# Designing a minibinder around a loop arginine

An arginine sits on a loop of our target, a PsbP C-terminal domain-containing protein from Luteipulveratus, and a helical minibinder of 92 residues gathers around it. Every structure and binding effect here comes from computation, not experiment.

Target sequence, possibly one domain of the protein: MRRTATAGPLIVLAALALSACSDSGPGVVSGPSAPASTSAPAGGATITGTGYSYSGPTGWTDAKDKVTGQSTAKVDTIMTNTSDRDGFADNVNVIRQTGAGRVTLAAVEAASATQLKSAGASNVQVLPRTQVDGTESSHVTADAKTGPTPYLVEQLYILRDGTSYTVTFSFSKTSTQQARNTAISAVTSSWKWS

Starting binder: MKEIDELTEKQLEVFRLGYVFLQFGVPEEKLEEAFKKYLDFEEDDIKKALKVLDENVDEENFDKITKYIFGDLSDEKVDEIYKKAFEVISKL

A model of the two together, with the target as the first chain:
Amino acid sequence: MRRTATAGPLIVLAALALSACSDSGPGVVSGPSAPASTSAPAGGATITGTGYSYSGPTGWTDAKDKVTGQSTAKVDTIMTNTSDRDGFADNVNVIRQTGAGRVTLAAVEAASATQLKSAGASNVQVLPRTQVDGTESSHVTADAKTGPTPYLVEQLYILRDGTSYTVTFSFSKTSTQQARNTAISAVTSSWKWS
Amino acid sequence: MKEIDELTEKQLEVFRLGYVFLQFGVPEEKLEEAFKKYLDFEEDDIKKALKVLDENVDEENFDKITKYIFGDLSDEKVDEIYKKAFEVISKL
């Protein structure tokens, strides 16, 4: 059957290639490390997805028009740090999948390390769960690669009203912990269900 | 959906696992291989169930399918099905 739906996201490194100059294949990356902000996240651009909205940190913008590659076809929203100068473009994307009314966060967490490792990630860690606009979320971190380029991934897996929202942050290896925490907090603290 | 009702209990087990495989991104062309290599089902049951899966499931009806095939199962049984599917996925 030709139009078989991609069933849903694997718990997989869905780091998206945001190429300023195309280079197909690796599928990820073209931004420098994010410059660290030393302050709390300011009101960056707000992005509206299907059933939710959020704001990124200062310098991050909607990047949906720059989505490339076949693995990105299911991306509901994406923002990238356009203040990066070269190297790796830090980004966040959201993949939305219906049909998730009977999967649990416990099941996802039990499987996440193995599935991420099978996809080539290392140092997979399941961190304490968090809250996203009143909805419990998993939190998983890993070291990933796209081709020869290493990067850091942090994923939130959110189950709400039978739909899963996989929020994937991809950061340059040279990013600081503070910059990563600022970006994650900007998105999670501004998140609103509609 | 009528075809789903016509599956035997074994075929419905294949259907449920295959649905979870699709839900978690296993390519359609790898489903039969996953069952043959890692699960203990008869080939005729695999082929029948996967044909019905292909004919009845797409991304537009996932919520309906999930309710239809899991709705009468306990949460514990559904967790067992997801756990089993995840174990197989990790080997692919």

That arginine is the target's Arg102. Substitutions are always in the binder, and each design is built on and compared with the running best, initially the starting binder.

## The target's Gly99 loop and N-terminal stretch

Q: With D63E, is binding to the target tightened or loosened?

A: Much loosened, the prediction says. Asp63, in binder helix 5, hydrogen-bonds to the backbone of the target's Gly99, whereas the glutamate design cannot be placed reliably. The charge is unchanged, so the extra methylene probably spoils the bond's geometry.

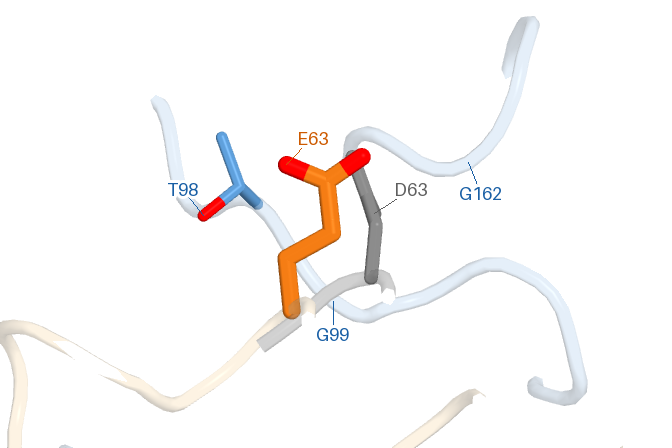
D63E near the target's Thr98, Gly99 and Gly162, with the old side chain gray, the new one orange and target residues blue. Here and below, any dashes link polar atoms that lie close in one sampled model; the text follows the consensus of the predictions, so the two can differ.

Q: True or false: F21Y, L22M and E59R together make a weaker binder.

A: True, it is predicted to be far weaker. In binder helix 2, Phe21 has no steady contact and Leu22 only grazes the target's Thr6, while the binder's loop residue Glu59 forms a salt bridge with the target's Lys74. No dependable pose remains. Putting arginine opposite lysine is a plausible cause, but it is not tested alone.

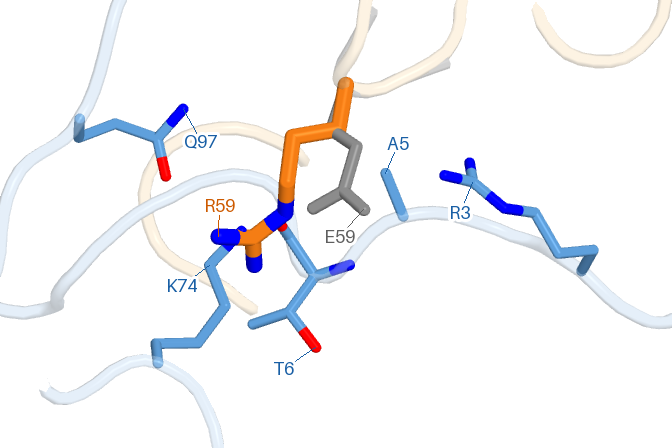
E59R laid onto the earlier pose, near the target's Arg3, Ala5 and Lys74.

## The binder's last helix

Q: Assess whether D54G, Y82I and F86M damage binding.

A: They do; predicted binding suffers badly. In binder helix 6, Tyr82 lies against the target's Arg102 and Val103, and Phe86 against its Val103, Ala107 and Ala111. Asp54, in binder helix 4, just brushes the target. The new design's placement is uncertain. Losing broad rings could matter, as could a helix-weakening glycine.

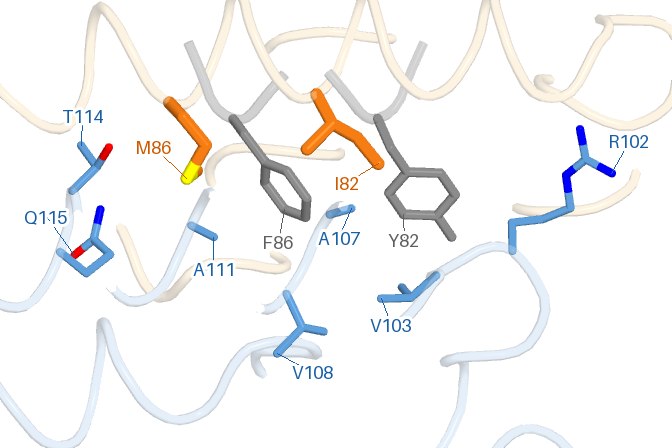
F86M and Y82I near the target's Arg102, Val103, Ala107 and Ala111.

Q: Verdict on F86L?

A: Beneficial, as modelled. Leucine keeps the target's Ala107 and Ala111 but gives up its Val103. The binder's Phe24 now reaches the target's Ala111 and hydrogen-bonds through its backbone to Gln115, and the binder's Gln23 gains a backbone-to-backbone bond with the target's Leu10. The binder's Ser90 loses the target's Thr114 and Ser118. The smaller side chain may let helix 2 settle closer. This becomes the running best.

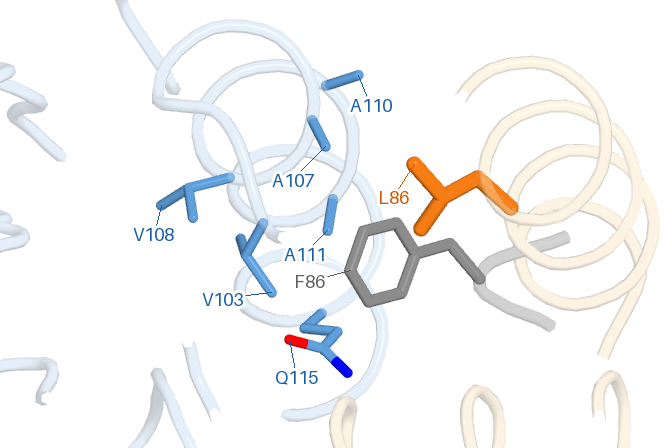
F86L among the target's Val103, Ala107 and Ala111.

## Helix 5 and the binder's loops

Q: With D63Y, is binding tightened or loosened?

A: Greatly loosened, by the look of the model. Asp63's bond to the target's Gly99 backbone gives way to a design with no trustworthy pose. Like glutamate, tyrosine is probably too long for this spot, and it also lacks the carboxylate.

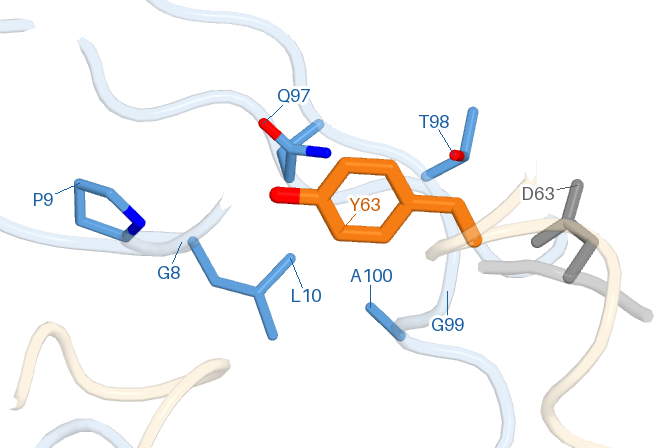
D63Y laid onto the earlier pose, near the target's Thr98, Gly99 and Ala100.

Q: True or false: G25Y, D54G and D63Q weaken the binder.

A: True, and the predicted loss is large. The binder's loop residue Gly25 skims the target's Pro9 and Gln115, and Asp54 has no steady contact. With the new design poorly located, the cause is open. Glutamine again lengthens the side chain serving the target's Gly99, though tyrosine at 25 might also crowd the interface.

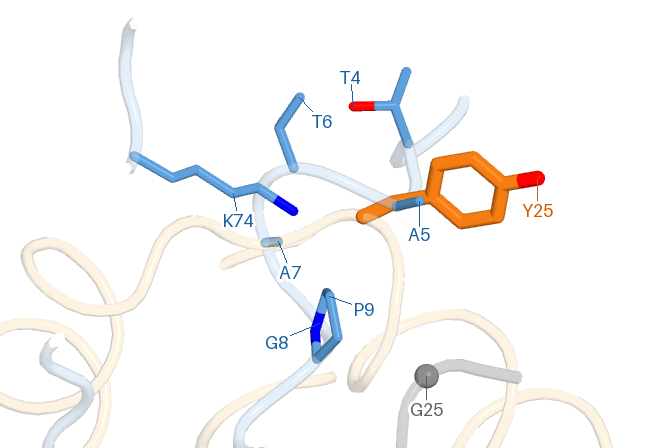
G25Y laid onto the earlier pose, near the target's Thr6, Ala7, Gly8 and Pro9.

Q: Assess whether T66W damages binding.

A: It does; computed binding falls steeply. Thr66, in binder helix 5, hydrogen-bonds to the target's Gly99 backbone and rests against its Arg102. Tryptophan yields no convincing complex, presumably because a bulky indole cannot replace a small hydroxyl-bearing side chain so close to the loop.

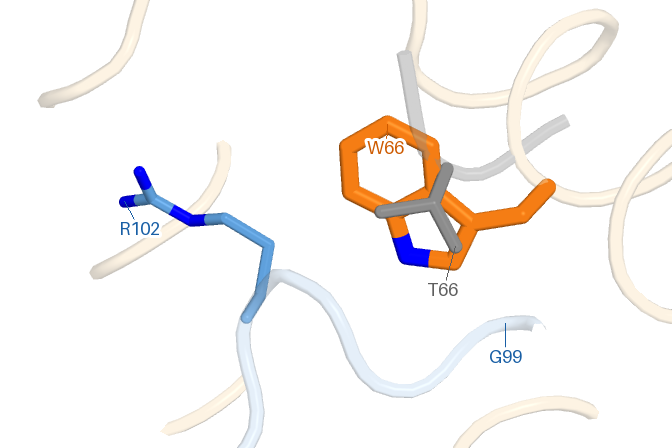
T66W beside the target's Gly99 and Arg102.

Q: Verdict on Y19L, E28A and G71A?

A: Strongly detrimental in the prediction. The binder's Tyr19 (helix 2), Glu28 (helix 3) and Gly71 (a loop) only graze the target's Gly99, Thr4 and Arg102, respectively. Such light contacts do not explain why the pose becomes unreliable; the binder's own shape may be affected.

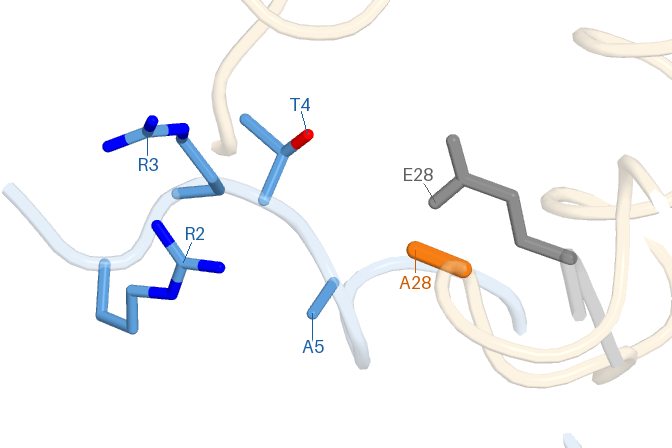
E28A near the target's Arg2, Arg3, Thr4 and Ala5.

Q: With L53Q, F70S and G71A, is binding tightened or loosened?

A: Sharply loosened, according to the model, which finds no firm pose. Phe70, in binder helix 5, lies against the target's Arg102 and hydrogen-bonds to it through the backbone. Serine keeps that backbone but loses the ring. Leu53, in binder helix 4, has no steady target contact, yet making it polar could disturb the fold, as could replacing the flexible Gly71.

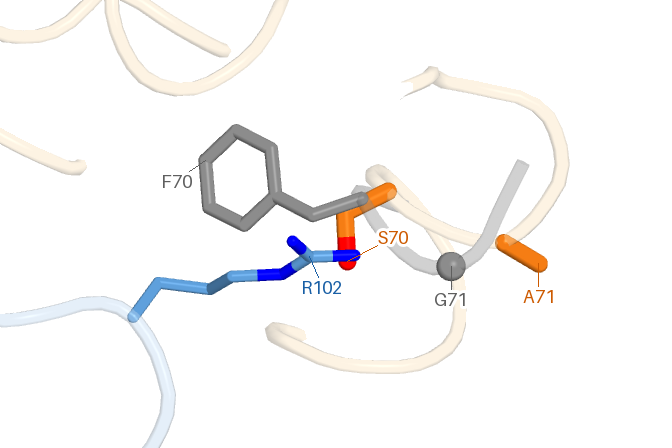
F70S and G71A beside the target's Arg102.

## The rim of the interface

Q: True or false: E28I, V57M and L86F make a weaker binder.

A: True, it is expected to be much weaker. Binder positions 28 and 57 still only brush the target's N-terminal stretch. Phe86 adds the target's Ala110 to Ala107 and Ala111, while the binder's Glu59 loses the target's Ala7. The result fits the earlier preference for leucine at 86, although the other substitutions may contribute.

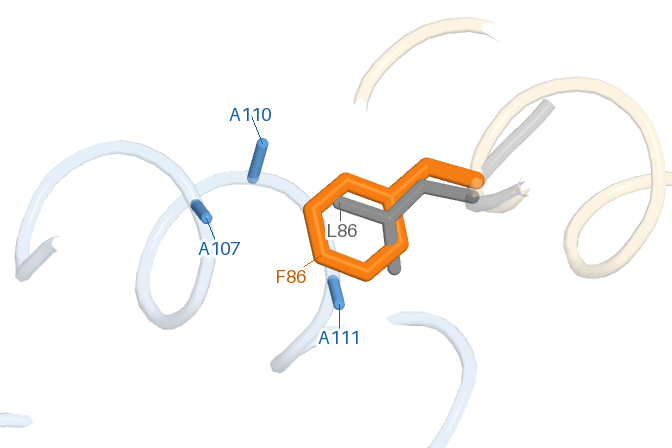
L86F against the target's Ala107, Ala110 and Ala111.

Q: Assess whether Y19A damages binding.

A: It does; modelled binding suffers heavily. Alanine loses only Tyr19's faint touch on the target's Gly99, but the effects spread. The binder's Thr66 loses its bond to Gly99, and its Phe62 and Glu59 leave the target's Thr98 and Ala7. New contacts from the binder's Asp79 and Tyr82 to the target's Thr104 and Ala107 do not compensate. Tyr19 may brace the residues that do the binding.

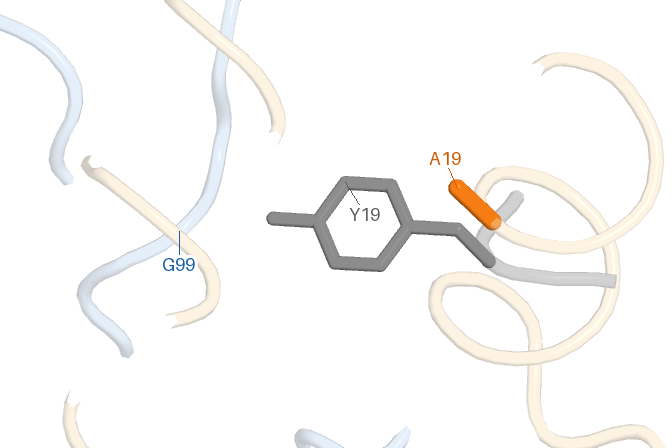
Y19A near the target's Gly99.

Q: Verdict on L22Q, G25M and F62Y?

A: Neutral, as far as the prediction goes. In binder helix 5, Tyr62 keeps phenylalanine's contacts with the target's Gln97 and Thr98 and adds a hydrogen bond to its Gly8 backbone. The binder's Met25 rests on the target's Pro9, which Gln22 grazes. However, binder positions 59 and 62 both leave the target's Ala7. Gains and losses may cancel, and the running best stays.

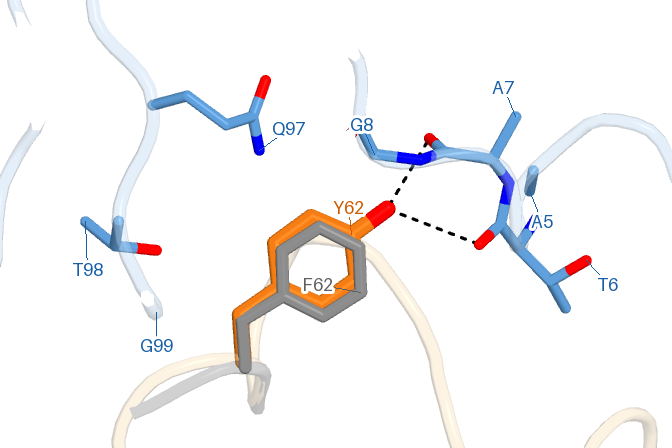
F62Y near the target's Ala7, Gly8, Gln97 and Thr98.

## Along the target's loops

Q: With E59D, F70A and I89T, is binding tightened or loosened?

A: Loosened a great deal, in the computation, and the pose is doubtful. Aspartate shortens the binder side chain that meets the target's Ala7, and Ile89, in binder helix 6, has only marginal contact with the target's Thr114 to lose. Alanine at 70 again strips a ring from the target's Arg102, a likely cause but not an isolated one.

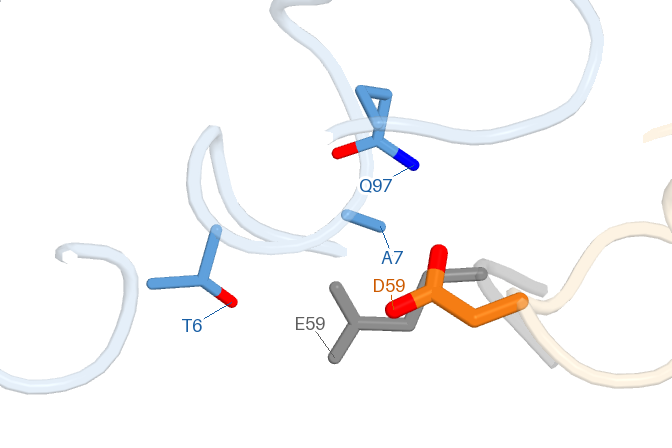
E59D laid onto the earlier pose, near the target's Thr6, Ala7 and Gln97.

Q: True or false: D63E weakens the binder now that Leu86 is present.

A: True, predicted binding is again far weaker. This time the contacts are visible: Glu63 leans on the target's Thr98 and no longer bonds to Gly99. The binder's Thr66 slips off the target's Arg102, and its Glu59 trades the target's Ala7 for Lys74. This supports the idea that length matters at 63.

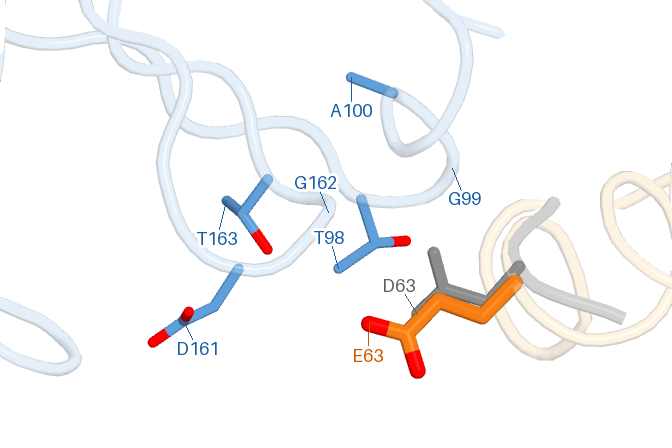
D63E near the target's Thr98, Gly99 and Gly162.

Q: Assess whether L22I, E29A and D58H damage binding.

A: They don't; predicted binding improves. Unlike the leucine it replaces, the binder's Ile22 lightly touches the target's Ala7, Gly8 and Pro9. Position 29, in binder helix 3, has no steady contact either way, and loop residue His58 drops aspartate's faint contact with the target's Arg3. These small shifts do not clearly explain the gain. All three substitutions enter the running best.

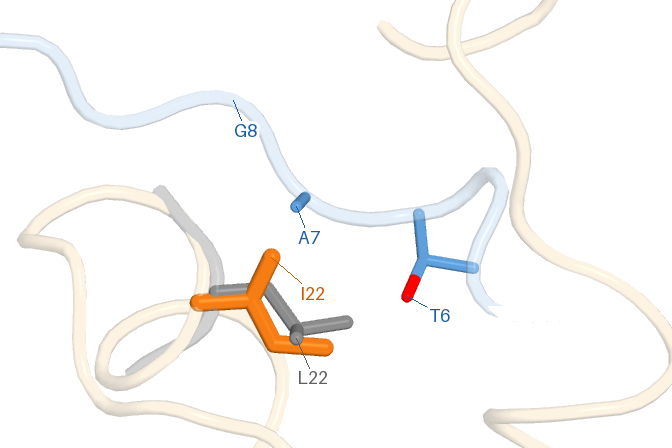
L22I beside the target's Thr6, Ala7 and Gly8.

Q: Verdict on D54N, T66S and Y82P?

A: Highly detrimental, as computed, with no credible pose. The binder's Asp54 merely skims the target's Arg2 and Arg3. Serine keeps Thr66's hydroxyl but loses a methyl beside the target's Gly99 and Arg102. Proline removes Tyr82's ring from the target's Arg102 and Val103 and may kink helix 6. Their shares cannot be separated.

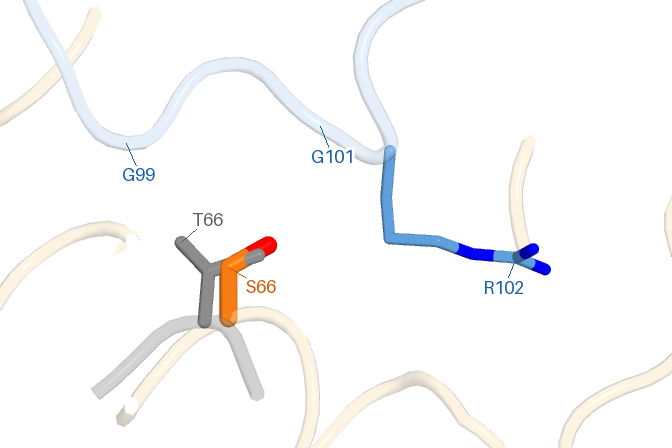
T66S beside the target's Gly99, Gly101 and Arg102.

## The whole interface

The best design carries L22I, E29A, D58H and F86L, and is predicted to bind far better than the start, with a confidently modelled interface.

Final binder: MKEIDELTEKQLEVFRLGYVFIQFGVPEAKLEEAFKKYLDFEEDDIKKALKVLDENVHEENFDKITKYIFGDLSDEKVDEIYKKALEVISKL

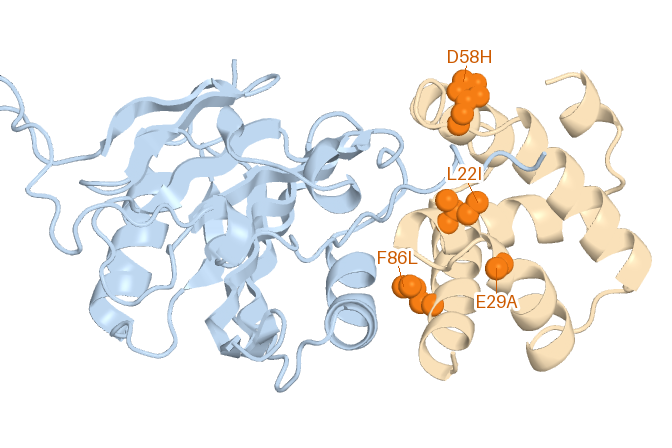
The final complex, with the target pale blue, the binder pale orange and the side chains that differ from the start as orange spheres.

The predictions favor a binder that encloses the target's Arg102, using rings at 70 and 82, Val78, a salt bridge from Asp75, and backbone bonds from 70 and 73. The target's Gly99 backbone is served by the binder's Gln23, Asp63 and Thr66. Short polar side chains suit 63 and 66, and tyrosine at 19 seems to support them.

Against the target's helix at Ala107 and Ala111, leucine is favored over phenylalanine at 86, with the binder's Phe24 spanning the target's Leu10, Val103, Val108, Ala111 and Gln115. The binder also keeps a ring at 62 against the target's Gln97 and Thr98, and Glu59 opposite its Lys74.

The clearest things to avoid are longer side chains at 63, tryptophan at 66 and alanine at 19. Removing the rings at 70 or 82, or reversing the charge at 59, also looks unfavorable, though those substitutions appear only in combination.